Tuning a minibinder against a Glycomyces PAS domain-containing protein

Our target is a PAS domain-containing protein from Glycomyces, or possibly one domain of it: MTQLELVIPLRASAPGPDGRRLDPALATWRAAVSASADACMLLAADTRVVAVSRAARHLLGLRADVEHHMPRFLDTGLRFLDFTAGAHPLVDAELARLAPVQALQTDALERSLMRIEHRGVHRTFDVTASPLHSPPRLDAIGSLAFLTPIGPS

Our starting minibinder has 67 residues: MKEELEKFFLFLLSKKEGKNFVLAFIKYIPNDGNLGIELLEFIAEKTKDKEIKKLAEEKIKELKKER

Predicted complex (target, then binder):
């Protein structure tokens, strides 16, 4: 049995909006992401998307109300693809290795390529993500991700 | 913990596209103990950008006055 599936559930039977609570320690980080002109986003420790900069929302094709609903990153409707010619959807193990999620698992700075499909167009990003902490708490409270598009879009 | 965040900010400071996040971060930096001040000091030391350096130093002074 893989340790990954026991640490962070990729597909949650998580409750609806009433069960979502923003860790107060993320509030300032959320404000910084929302104010930034750079393409960045913030995940909570349970992978919910709690902030997306305007640039990131545009590049990813996310809905304007995504931050209101706080969906899990892998439940945002983004279509993550492998790098084969067939462009197959990623399986759960591959999804867990995407940098924004992986940084929560490893509690370390992570970097990955991320290929998405949006309206028939494939886009590739170089994604760097850092876990965030609020001492004295030892576990990561969130993941801060920075997206750089690569290649012709 | 602290080491990973420092690596991330070094990455951001090396990119043109990272400047706006750094400026926004300085404005909204979390002040949970000394982590925020230490990170601002790191940013001020490592940046080559005069605007970032000035704002980081001003923010450090502001936070130190608050205790």
């Amino acid at each position: 049995m893989t340790q990954l599936e026991l640490v962070i559930p990729l597909r949650a039977s998580a409750p609806g909006p009433d069960g979502r609570r923003l860790d107060p320690a993320l509030a300032t980080w959320r404000a910084a992401v929302s104010a930034s002109a750079d393409a960045c986003m913030l995940l909570a420790a349970d992978t919910r998307v709690v902030a997306v900069s305007r640039a990131a929302r545009h590049l990813l094709g996310l809905r304007a109300d995504v931050e209101h609903h706080m969906p899990r990153f892998l439940d945002t409707g983004l279509r993550f693809l492998d790098f084969t010619a067939g462009a197959h959807p990623l399986v759960d193990a591959e999804l867990a290795r995407l940098a924004p999620v992986q940084a929560l698992q490893t509690d370390a700075l992570e970097r990955s390529l991320m290929r998405i499909e949006h309206r028939g167009v494939h886009r590739t990003f170089d994604v760097t993500a850092s876990p965030l902490h609020s001492p004295p708490r030892l576990d990561a409270i969130g993941s801060l991700a920075f997206l750089t598009p690569i290649g012709p879009s | 913990m602290k080491e990973e965040l420092e690596k991330f900010f070094l990455f951001l400071l090396s990119k043109k596209e990272g400047k706006n996040f750094v400026l926004a971060f300085i404005k909204y930096i979390p002040n949970d103990g000394n982590l925020g001040i230490e990170l601002l000091e790191f940013i001020a030391e490592k940046t080559k950008d005069k605007e970032i350096k000035k704002l980081a130093e001003e923010k450090i002074k502001e936070l130190k006055k608050e205790r």

The site has two main parts. A target helix presents T28, W29, A31, A32 and V33, and neighbouring strands present T128, S130, L144 and F146. Target loops around A37, L109 and H133 form the rim.

The binder's first helix lays F8, F11 and L12 on the strands, while its second brings F21, A24, F25 and Y28 against the target helix. Every structure and binding outcome here comes from computation rather than experiment. Each trial mutates the parent, the best binder so far, and its mutations carry forward only if it becomes the new parent.

1. We begin with N20S, and predicted affinity is much higher. This position in the binder's second helix originally just rests against target A37. Serine keeps that contact, hydrogen bonds to the A37 backbone, and uses its own backbone to bond to target D38. The shorter polar side chain probably fits this loop more closely. The mutant becomes the parent.

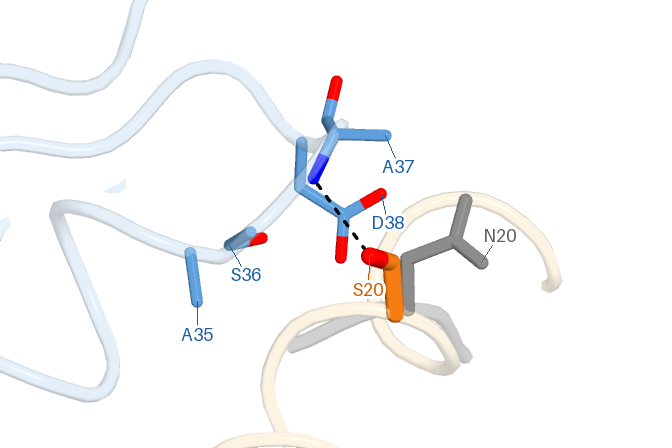
N20S beside target A35, S36, A37 and D38, with the old side chain gray, the new one orange and target residues blue. Here and below, any dashes link polar atoms that lie close in one sampled model; some don't hold up in repeat predictions, and the text doesn't count them.

2. Next come L5N, F11L and F25Y, which give much lower predicted affinity. Binder L5 lies against target W29, whereas asparagine only grazes target P131, L132 and H133. The new L11 retains target T128 and adds L109, and Y25 still meets target T28 and W29. Removing a nonpolar neighbour from the tryptophan is a plausible cost, but we cannot separate the three mutations.

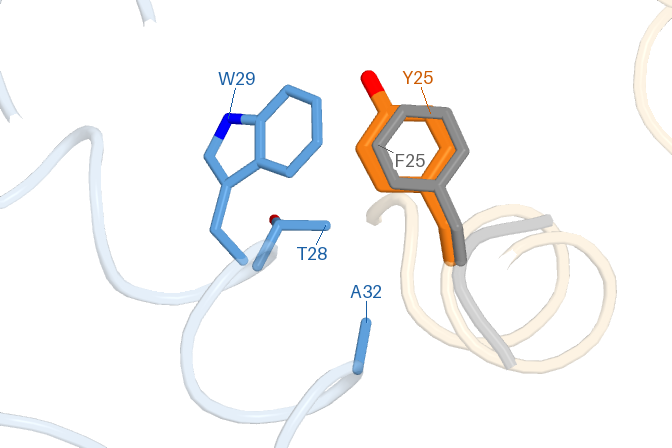
F25Y with target T28, W29 and A32.

3. With E4M, F21Y and F25L, predicted affinity is far lower. Binder F21 normally nestles among target W29, A32, V33, S36, L144 and F146. Tyrosine finds no lasting contact, and the binder shifts position. Methionine at position 4 trades a hydrogen bond to the backbone of target L109 for contact with target F146, while L25 keeps target W29 but loses T28. Perhaps the largely nonpolar pocket cannot accommodate tyrosine's hydroxyl, although the other mutations may contribute.

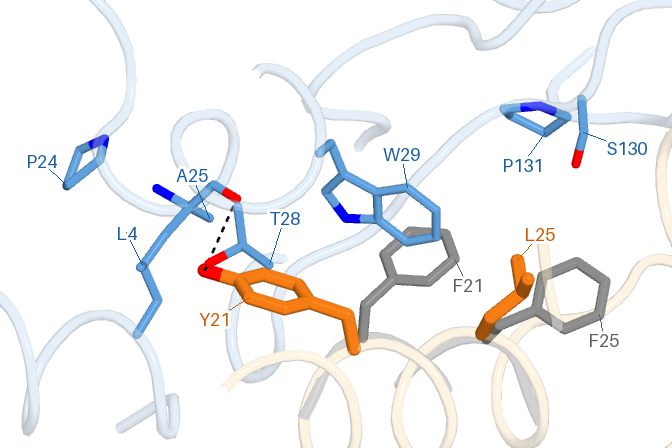
F21Y and F25L, with the old binder overlaid on the new pose, near target residues including T28, W29, S130 and P131.

4. Combining M1L, L5V and F25L lowers predicted affinity. Binder position 1 lets go of target H133, and the shorter valine no longer reaches target W29. Leucine at position 25 stays on that tryptophan and exchanges target T28 for A32. Thinner packing around W29 may be part of the explanation.

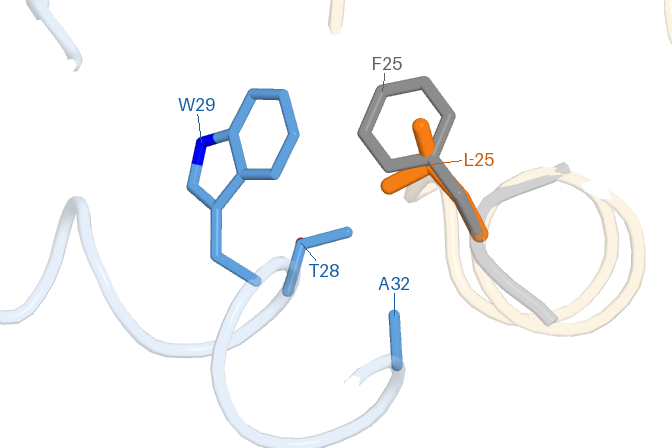
F25L alongside target T28, W29 and A32.

5. For L55K alone, predicted affinity is lower. This position lies in the binder's fourth helix, where neither leucine nor lysine holds on to the target. The contacts do not explain the result.

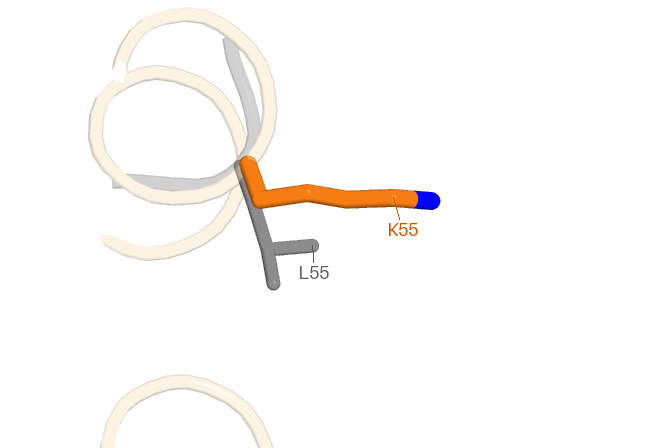
L55K, with no target residue near enough to draw.

6. Now take L5V, K7R and Y28F: predicted affinity comes out lower. Valine again loses target W29, and arginine gives up lysine's faint touch on target L109. Phenylalanine keeps target A31 and adds A35. Every replacement of binder L5 so far has lost the tryptophan and accompanied a drop, though always alongside other mutations.

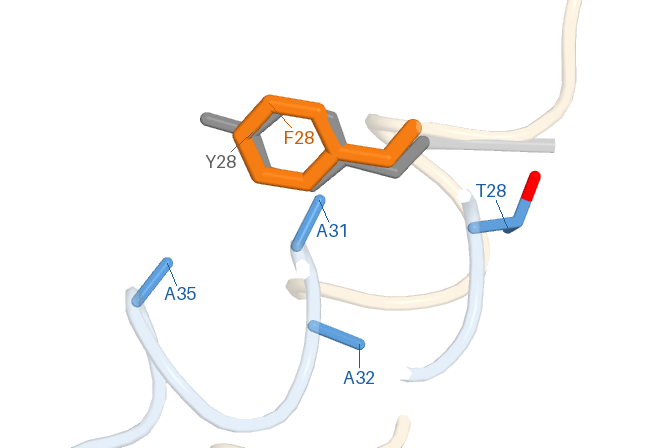
Y28F next to target T28, A31, A32 and A35.

7. Together, F8L, Y28F and N34Y give higher predicted affinity. Leucine at position 8 keeps target S130 and L144 and gains W29, while releasing L109, T128 and F146. Binder F28 again adds target A35. In a binder loop, the previously unengaged position 34 now lies against target A25, S134 and P135, and hydrogen bonds to W29 and the A25 backbone. Tyrosine offers both a broad ring and a polar tip, which may suit this rim, but no single mutation can take the credit. All three enter the new parent.

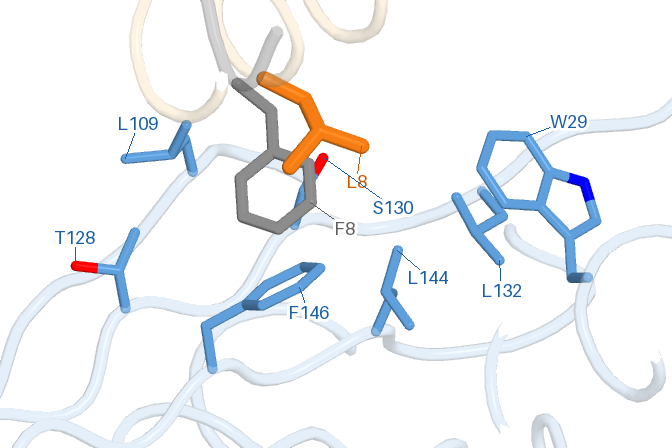
F8L among target residues including W29, L109, S130, L144 and F146.

8. The single mutation L35G leaves predicted affinity lower. This binder loop leucine covers target T28 and W29, and glycine holds neither. Its neighbour Y34 also loses its contacts with target A25 and its hydrogen bond to W29. Glycine removes nonpolar surface and probably loosens the loop as well.

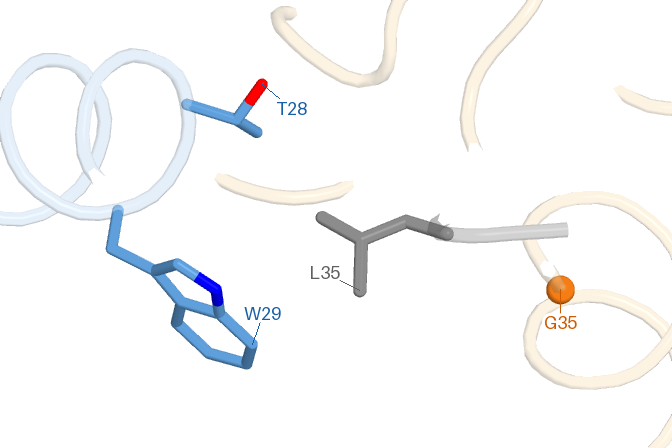
L35G beside target T28 and W29.

9. When we combine E4Q, I29V and L35G, predicted affinity is lower. Glutamine preserves the hydrogen bond to the backbone of target L109, and valine skims target T28 just as isoleucine does. Glycine again gives up target T28 and W29. Given the previous trial, L35G is the likeliest cause.

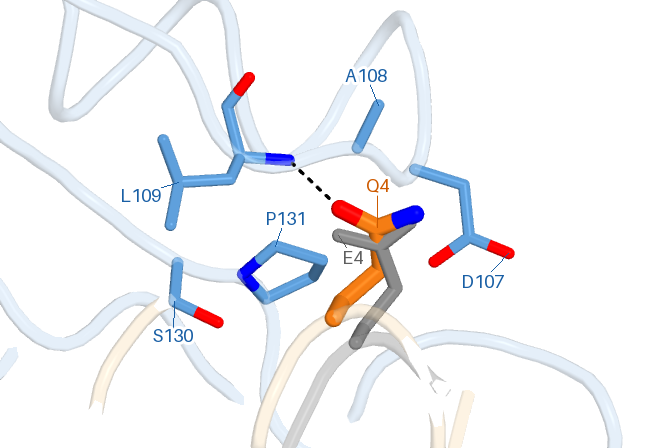
E4Q with target D107, A108, L109, S130 and P131.

10. E4Q by itself leaves predicted affinity about the same. Glutamate touches target A108 and bonds to the L109 backbone, whereas glutamine here bonds to target H133 and the D107 backbone. One polar arrangement seems to substitute for another, so the negative charge looks dispensable. The parent keeps E4.

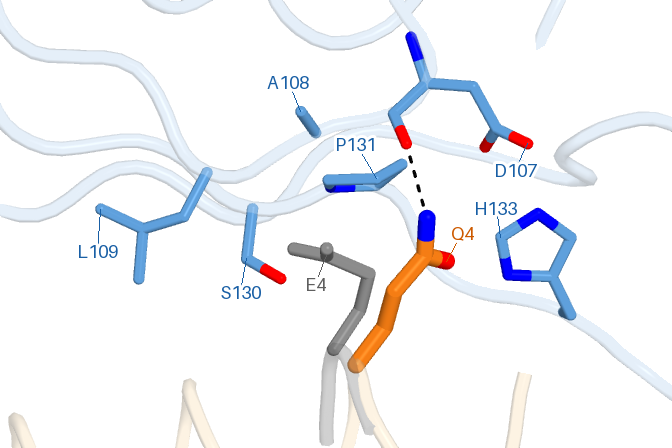
E4Q near target residues including D107, A108, L109 and H133.

11. With P30N, predicted affinity is essentially unchanged. The binder loop loses proline's contact with target T28, and binder Y34 leaves target A25. Meanwhile, binder A24 and F28 gain target A35 and A32, respectively. These changes may offset one another, and the parent stands.

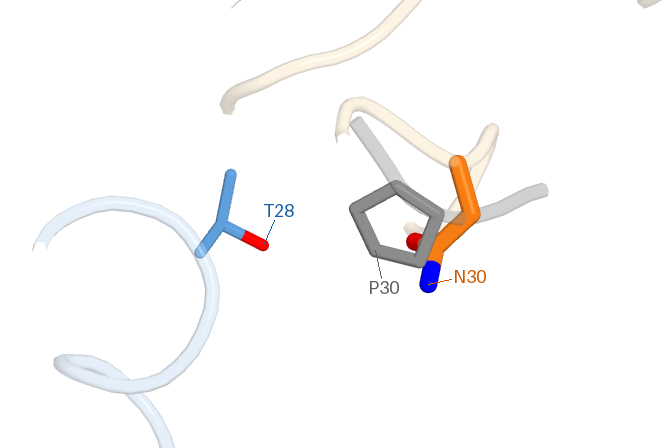
P30N beside target T28.

12. We turn to M1N, F9E and L12F, where predicted affinity is much lower. Position 1 loses its backbone hydrogen bond to target H133. Binder F9 rests on target W29, but glutamate makes no stable contact. Position 12 leaves target F146 and only brushes W29 and L144. Binder E4 and L5 lose their partners too. A charge in place of an aromatic ring, with extra bulk nearby, may unseat the first helix.

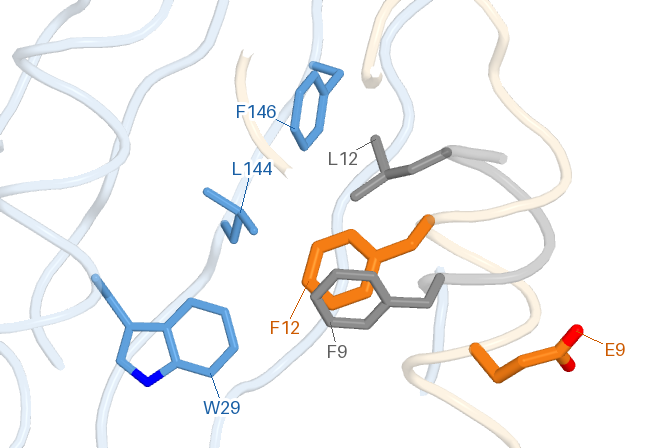
F9E and L12F with target W29, L144 and F146.

13. For M1Q, I29V and G33L, predicted affinity is higher. Glutamine leans on target H133 in place of the earlier backbone hydrogen bond, and valine only grazes target T28, as isoleucine does. Leucine at position 33 reaches target T28 and W29, where glycine offers no contact. Elsewhere, binder L8 moves from target W29 to L109 and F146, and target D38 gains a salt bridge with binder K15 while losing backbone bonds from binder S20 and F21. Added nonpolar cover for the tryptophan is an appealing explanation, though it is not tested alone. This design becomes the parent.

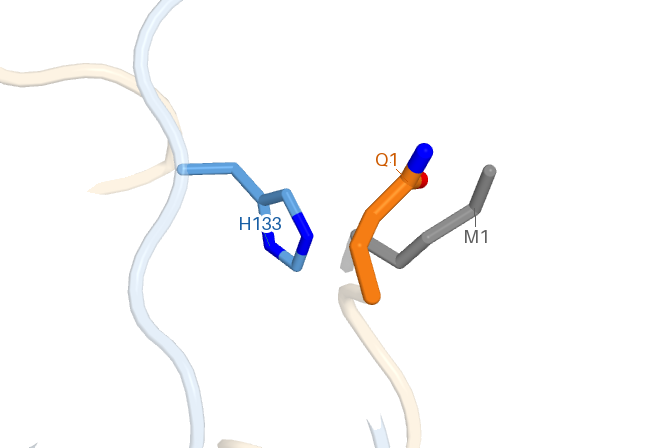
M1Q next to target H133.

14. F21M on its own makes predicted affinity far lower. Methionine still touches target W29, A32, S36, L144 and F146, but contact with V33 and the backbone hydrogen bond to S36 disappear. Notice how many neighbours remain. A flexible chain apparently cannot fill this pocket as a flat, rigid ring does.

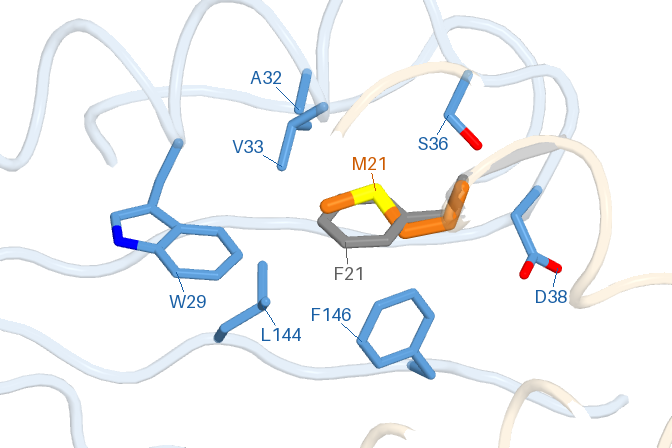
F21M among target W29, A32, V33, S36, D38, L144 and F146.

15. With E4Q, K16P and P30N together, predicted affinity holds roughly level. Glutamine reproduces glutamate's contacts with target A108 and L109, position 16 stays out of the interface, and asparagine touches target T28 more lightly than proline. Little changes at the interface, and the parent remains.

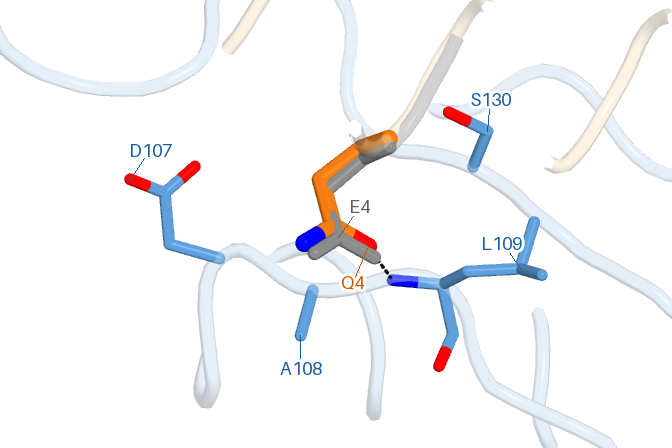
E4Q alongside target D107, A108, L109 and S130.

16. P30N alone, now on the current parent, gives about the same predicted affinity. Contact with target T28 fades, and binder K15 swaps its salt bridge with target D38 for a hydrogen bond to target T148. Neither the proline contact nor that salt bridge appears essential. The mutation is not carried forward.

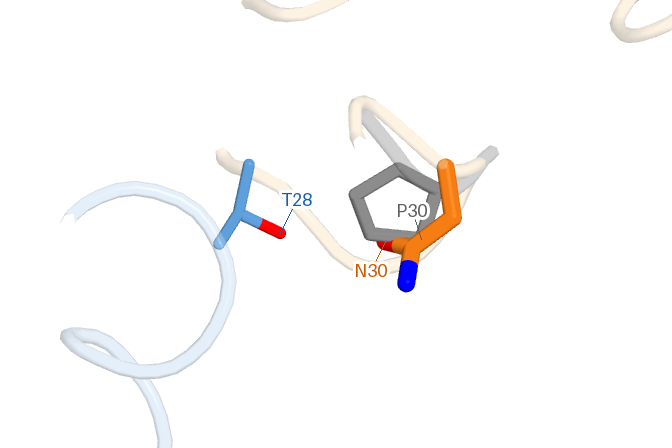
P30N with target T28.

The best design is the one from trial 13, whose predicted affinity is much higher than at the start and whose interface is modelled with confidence. It carries M1Q, F8L, N20S, Y28F, I29V, G33L and N34Y.

Here is its sequence: QKEELEKLFLFLLSKKEGKSFVLAFIKFVPNDLYLGIELLEFIAEKTKDKEIKKLAEEKIKELKKER

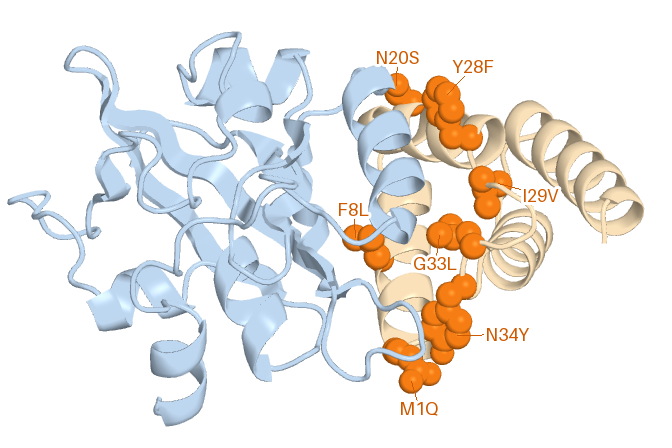
The final complex, with the target pale blue, the binder pale orange and side chains that differ from the start as orange spheres.

So what does this target want? The predictions favor phenylalanine at binder position 21, bridging the target's helix and strands, and a small hydrogen-bonding serine at position 20, against target A37. Single mutations support both choices.

They also favor nonpolar cover around target W29, supplied in the final design by binder F9, F21, F25 and L33. Binder L8, F11 and L12 cover the strands, F28 meets target A31 and A35, and Y34 lies along the target loop from H133 to P135. Apart from F21, the evidence for these side chains comes from combined mutations and is less certain. Binder position 4 accepts glutamate or glutamine, and position 30 accepts proline or asparagine.

The predictions argue against methionine at binder position 21 and glycine at 35. More tentatively, they argue against tyrosine at 21, a negative charge at 9, and a shorter or polar replacement for leucine at 5.